The target is a bacterial protein of the BolA family, also described as a stress-induced morphogen. Its binding site spans the face of a β-sheet and a neighbouring helix, with the C-terminal end of the chain at one edge.

Target sequence: MFEAAEIKRLIEQGMACEFVAIEGDDGVHFTGIVVSAEFEGKPKVRQHQAVYATLGKLMGNEIHALQLQTYTPGKWAEVRTDLGF

The starting design was a helical minibinder of 70 residues: DESLREFFREFRRKMRELRPQFKAQLQAVLAAGNSPAATAAVYAKLTPDERDLFTVYALIYELTGRYPED

Structure prediction before any mutation:
């Protein structure tokens, strides 16, 4: 089993993030949101790869899946407005 | 925080609904030699939102050797 809090910490240590939220009730499959200005001008695949790189070999060992949604701060602000928070 | 939890729940629901389709599509890409053209053909059939989800699905397989949900 692995902890969502540890995934969050590793992502935040490995890249600059404005917001990170990780959920994972079963300790092996996780869902996450990562917001970073570093994503500006990058296609989604590069944004996802950057996040996975912070986790290294944990992907495929301790972490069986991390389903990501990545946003720039501007796009995240739009999502928050649409959802009312 | 309730809106964020709802956001996560909706994302999990979408991915769960699309997983059988994504698995078949990724298997077809791999059988065709994992070419850029085969991948592009899959993307052409997807909405912008579905393309993002498929990208995550395929990357998880690439990194882990597992189809997501297994």
């Amino acid at each position: 089993m692995f902890e969502a809090a540890e995934i969050k910490r590793l992502i935040e240590q490995g890249m600059a993030c404005e917001f990170v939220a990780i959920e994972g009730d079963d300790g092996v499959h996780f869902t996450g949101i990562v917001v970073s200005a570093e994503f500006e001008g990058k296609p989604k695949v590069r944004q996802h790869q950057a996040v996975y790189a912070t986790l290294g070999k944990l992907m495929g060992n301790e972490i069986h899946a991390l389903q990501l949604q990545t946003y720039t701060p501007g796009k995240w602000a739009e999502v928050r407005t649409d959802l009312g928070f | 925080d309730e809106s964020l939890r709802e956001f996560f729940r909706e994302f999990r629901r979408k991915m769960r609904e699309l997983r059988p389709q994504f698995k078949a599509q990724l298997q077809a890409v791999l059988a065709a030699g994992n070419s850029p053209a085969a991948t592009a053909a899959v993307y052409a059939k997807l909405t912008p939102d579905e393309r993002d989800l498929f990208t995550v699905y395929a990357l998880i397989y690439e990194l882990t050797g597992r189809y997501p949900e297994d």

Every structure described here, and every gain, loss or tie, was computed rather than measured. At the start, the binder's first helix laid Phe7, Phe8 and Phe11 across the sheet, while its Arg12 formed a salt bridge with target Glu23. Its third helix ran along the target helix bearing Lys44, Val45, His48 and Tyr52. Each round modified the running best and was judged against it.

Round 1 tried I60V, and the variant's predicted grip on the target loosened. Ile60, in the binder's third helix, had rested against target Ala65 and Gln67. Valine keeps the branched shape with one carbon fewer, but the variant could not be placed reliably on the target, so there were no new contacts to explain the loss. The starting design remained the running best.

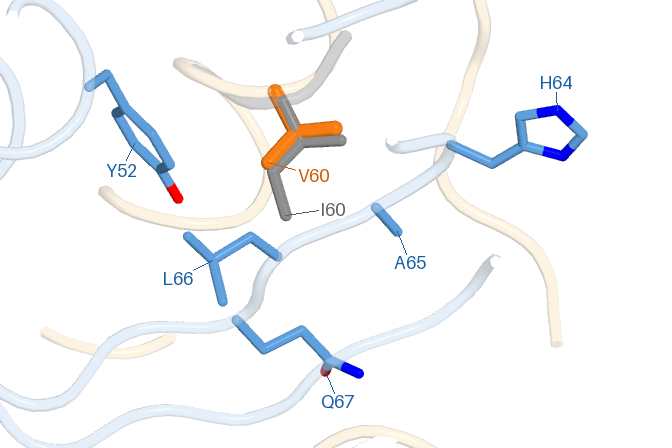
I60V, with the old side chain in gray, the new one in orange, and target residues including Ala65 and Gln67 in blue. In every panel, a dashed line is a polar contact in that particular model; a bond that most other predictions lack is treated as absent in the text.

Round 2 introduced D52R, which, from what the model said, likely diminished binding greatly. Binder Asp52, in the third helix, had sat against target Lys44. Arginine put a long, positive side chain where a short, negative one had faced that lysine, and no dependable binding arrangement emerged. Charge repulsion and crowding were both plausible causes, and aspartate stayed.

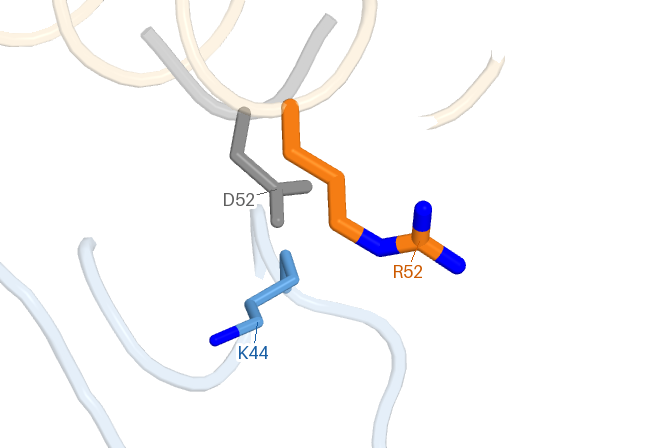
D52R beside target Lys44, with the variant laid onto the earlier design's pose.

In round 3, the F11Q substitution enhanced predicted affinity for the target. Phe11, in the first helix, had covered target Thr31, Gln67 and Gln69, all polar residues. Glutamine kept contact with Gln69, hydrogen-bonded to it, and made a backbone hydrogen bond with Gln67. A polar amide probably suited this patch better than an aromatic ring, even though binder Phe7 lost touch with target Trp76 and Val79, and binder Ile60 with Gln67. F11Q was carried forward.

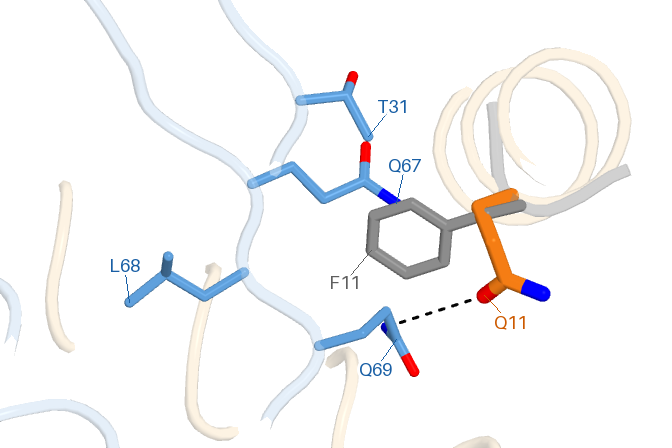
F11Q with target Thr31, Gln67, Leu68 and Gln69.

With S3R in round 4, the binder was predicted to bind about as before. Ser3, near the start of the first helix, had touched target Phe85. Arginine kept that contact and reached Gly84, hydrogen-bonding to its backbone, but binder Leu4 came away from Phe85. The gain and loss may have cancelled, and the substitution was not kept.

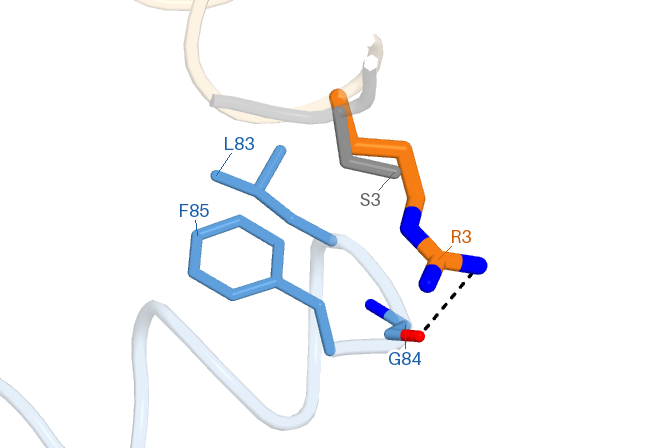
S3R near target Leu83, Gly84 and Phe85.

Round 5 placed L59F in the binder and sharply weakened its modelled binding. Leu59, in the third helix, had nestled among Val45, His48, Gln49 and Tyr52 of the target helix. The phenylalanine variant had no reliable fit. Both side chains are hydrophobic, so the likely difficulty was the size and rigidity of the ring. Leucine was retained.

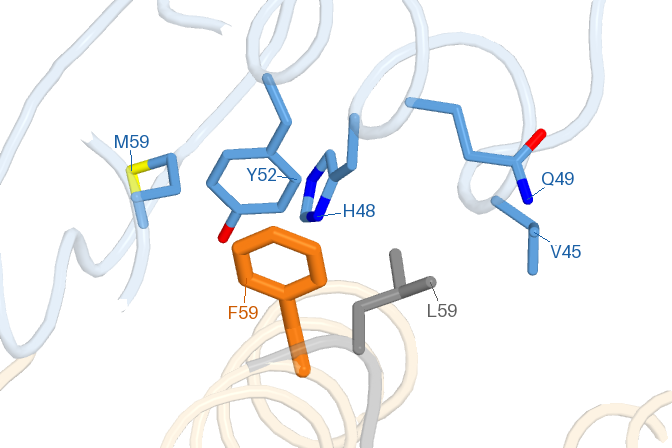
L59F among target Val45, His48, Gln49, Tyr52 and Met59.

In round 6, the computed grip of the E69K variant loosened. Glu69, in the binder's C-terminal tail, had only grazed target His29, whereas lysine lay against it. The added contact did not explain the loss, though reversing the charge may have been unfavorable here. The running best was unchanged.

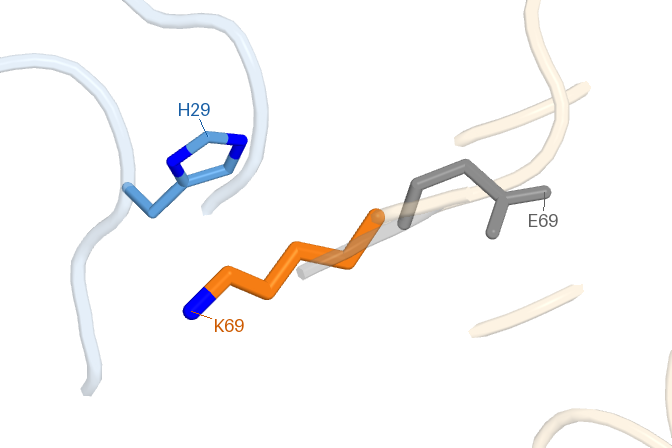
E69K beside target His29.

Round 7 tested E69D, which the model suggested had little or no effect on binding. Aspartate preserved the negative charge on a shorter side chain, and the faint brush with target His29 gave way to no lasting contact. Together with the lysine result, this suggested that touching the target from this position was of little value. Glutamate stayed.

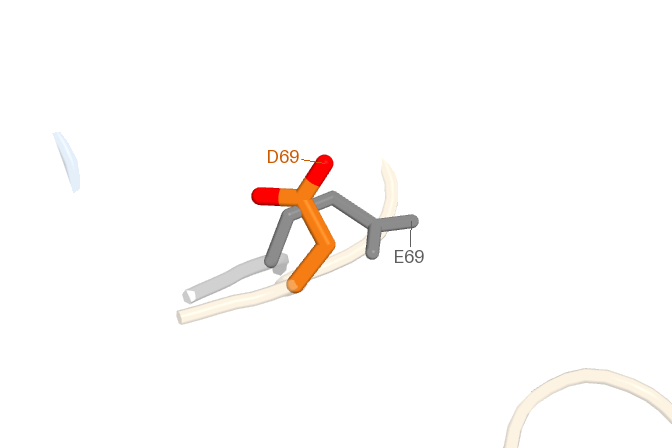
E69D, with no target residue close enough to be drawn.

The V56W substitution in round 8 reduced predicted affinity. Val56, in the third helix, had contacted target His48, Gln67 and Leu68. Tryptophan lay against Leu66 and Gln67 and hydrogen-bonded to the Leu66 backbone, while binder Asp52 gained hydrogen bonds to target His48 and Thr70. However, binder Leu59, Ile60 and Leu63 lost their respective contacts with target Val45, Ala65 and Tyr52. The bulky indole may have shifted that stretch of helix, costing more than the new bonds repaid. It was set aside.

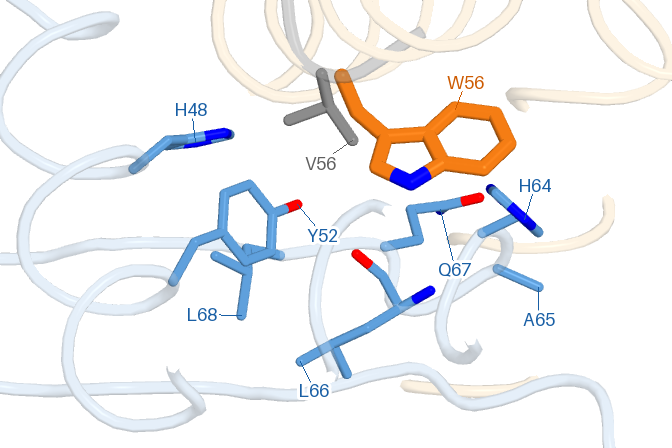
V56W with target residues including His48, Leu66, Gln67 and Leu68.

Given F7W in round 9, the binder was expected to bind much less readily. Phe7, in the first helix, had leaned on target Ile33 and Leu83. Tryptophan kept both and added Gln69, but binder Gln11 lost its hydrogen bond and packing with that same residue, and binder Val56 parted from target Leu68. The larger ring seemed to intrude on its neighbour's interaction, and phenylalanine was kept.

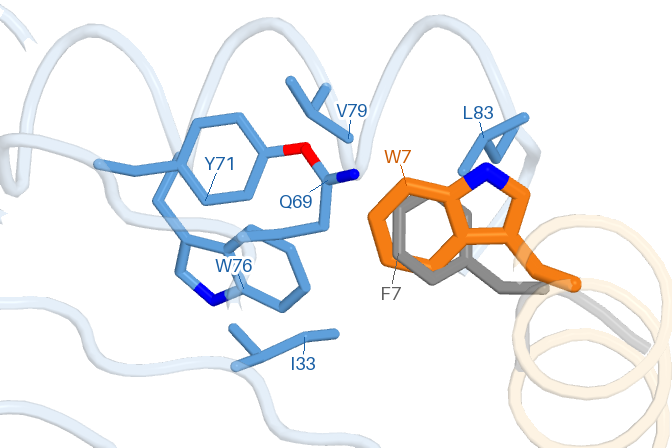
F7W with target residues including Ile33, Gln69 and Leu83.

Round 10 brought F8E, which greatly weakened computed binding. Phe8, in the first helix, had spread over target Ala21, Glu23, Thr31, Gly32 and Ile33. The glutamate variant yielded no trustworthy complex. Small residues such as alanine and glycine leave room for a ring to lie on a sheet, and the substitution probably sacrificed that fit while bringing a negative charge near Glu23. Phe8 remained.

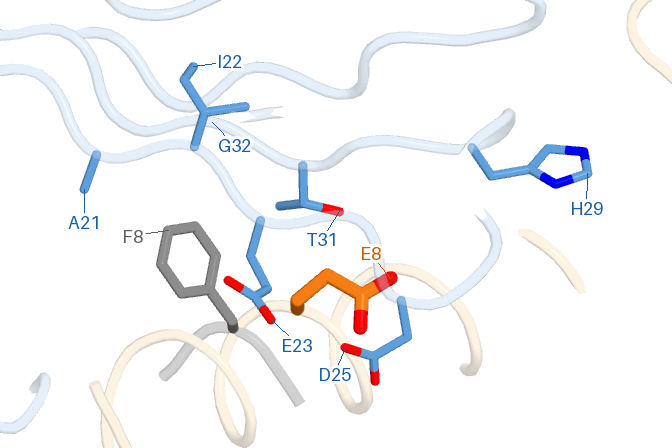
F8E with target residues including Ala21, Glu23, Thr31 and Gly32.

In round 11, the predicted grip of the I60A variant tightened substantially. Binder Ile60 had by then been touching only target Ala65, and alanine made no persistent contact. The gains appeared elsewhere: Tyr43, in the binder's second helix, met target Lys44, and binder Asp52 hydrogen-bonded to target His48 and touched Gln69. Meanwhile, binder Gln11 lost its hydrogen bond to Gln69, and binder Val56 and Leu59 drew away from target His48 and Val45, respectively. Alanine may have let the binder settle differently, but since valine had done worse than isoleucine, smaller was not simply better. I60A joined F11Q in the running best.

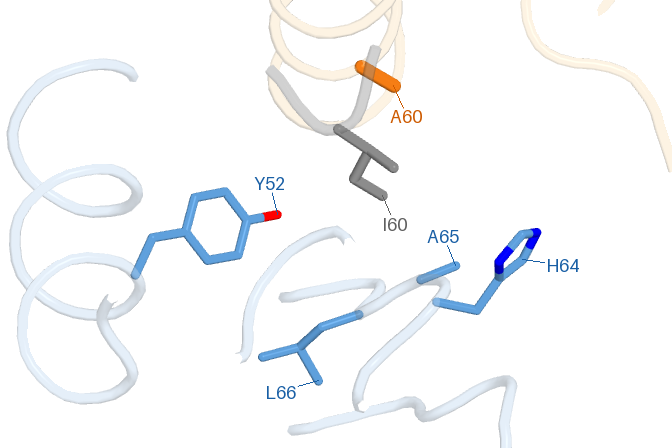
I60A near target Tyr52, His64, Ala65 and Leu66.

Round 12 tried V56S, which, according to the model, likely left binding about the same. Binder Val56 had rested on target Gln67. The serine hydroxyl instead hydrogen-bonded to target His48 and the Leu68 backbone, while binder Asp49 bonded to target Gln69 and binder Leu63 reached target Met59. Polar groups must shed water to pair at an interface, which may be why the new bonds brought no clear benefit. The running best kept valine in this round.

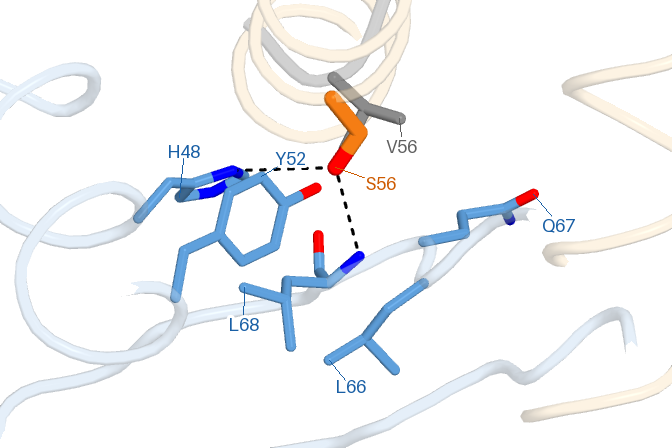
V56S with target residues including His48, Gln67 and Leu68.

In round 13, the D52Y substitution severely reduced predicted affinity. Binder Asp52 had become the centre of a polar network, forming a salt bridge with target Lys44 and hydrogen bonds with His48 and with both the side chain and backbone of Thr70. With tyrosine, the model found no convincing placement. Like arginine, it was presumably too large and lacked the carboxylate those partners favored. It was discarded.

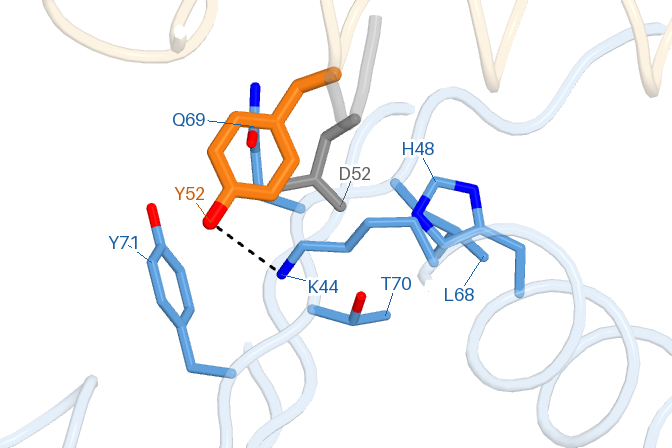
D52Y with target residues including Lys44, His48 and Thr70.

Carrying both F8K and D52W in round 14, the binder was predicted to bind far less readily. The pair removed the ring that had covered the sheet around target Gly32 and the carboxylate that had paired with target Lys44, and the resulting complex was too uncertain to interpret. Other substitutions at each position had fared badly, but the blame here could not be divided. Neither was kept.

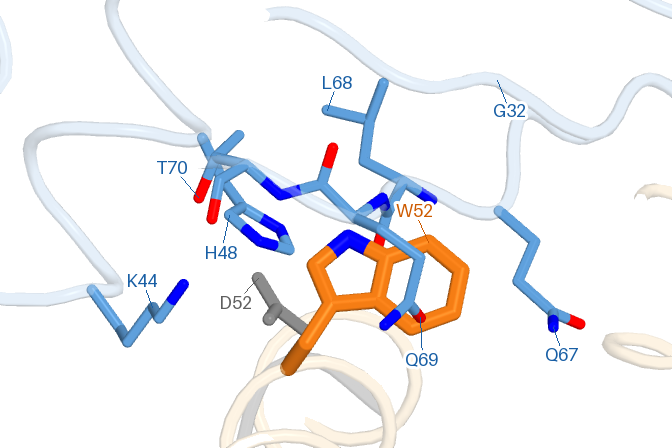
D52W near target Lys44, His48 and Thr70, with the variant laid onto the earlier design's pose.

Round 15 put L53V in the binder and weakened modelled binding by a wide margin. Leu53, in the third helix, had lain against target Gln67, and the valine variant could not be positioned with any certainty. Valine has a shorter reach and is less comfortable in a helix, so either property may have mattered, although that contact alone hardly explained so large a loss. Leucine stayed.

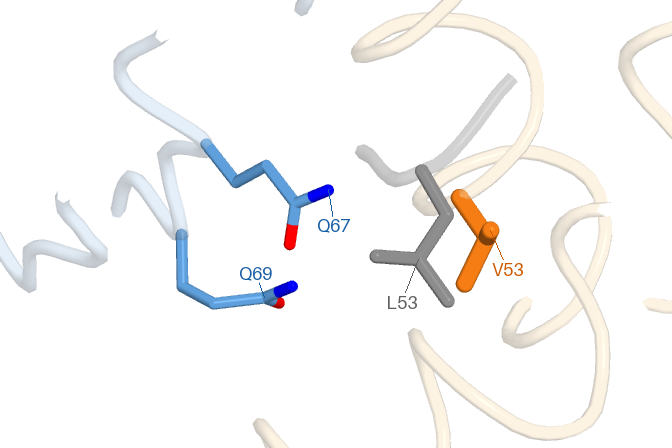
L53V beside target Gln67 and Gln69.

Round 16 combined V56S with D70Q, and the variant's predicted grip tightened. Ser56 again exchanged valine's contact with target Gln67 for hydrogen bonds to His48 and the Leu68 backbone, and binder Leu63 again met target Met59. At the binder's C-terminus, Asp70 had scarcely reached target His29, whereas the longer, neutral glutamine settled against it. Because V56S alone had been neutral, the gain pointed to D70Q, either by itself or in concert with the serine. Both were carried forward.

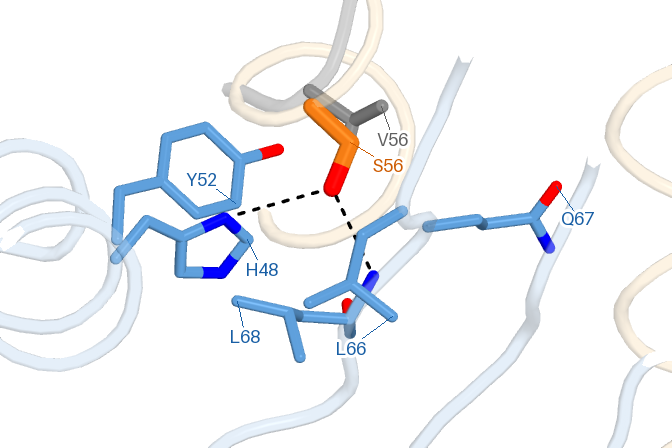
V56S with target His48, Tyr52, Leu66, Gln67 and Leu68.

The best design overall carried F11Q, V56S, I60A and D70Q. It ranked far above the start in predicted binding, and its interface was modelled with confidence.

Final sequence: DESLREFFREQRRKMRELRPQFKAQLQAVLAAGNSPAATAAVYAKLTPDERDLFTSYALAYELTGRYPEQ

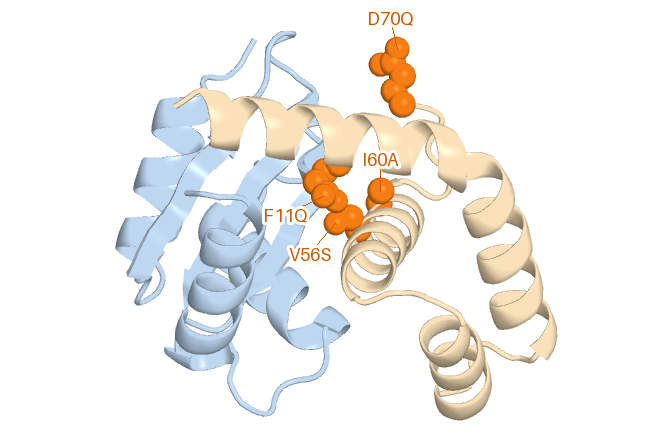
The whole final complex, with the target in pale blue, the binder in pale orange and the side chains that differ from the start as orange spheres.

For this target, the predictions favored closely fitted hydrophobic side chains around a polar centre. On the binder's first helix, that meant phenylalanine at position 8 to cover the sheet, phenylalanine at 7 against target Ile33 and Leu83, and glutamine at 11 facing target Gln67 and Gln69. On the third helix, it meant aspartate at 52 to engage target Lys44, His48 and Thr70, leucines at 53 and 59, and alanine at 60. Position 56 accepted valine or serine, and serine there with glutamine at 70, beside target His29, made the best combination tried.

The predictions disfavored larger aromatic side chains at binder positions 7, 56 and 59, a charge in place of the ring at 8, bulky replacements for Asp52, valine at 53 or 60, and lysine at 69. Extra contacts were no guarantee of better predicted binding, so a substitution is best judged by what happens across the whole interface.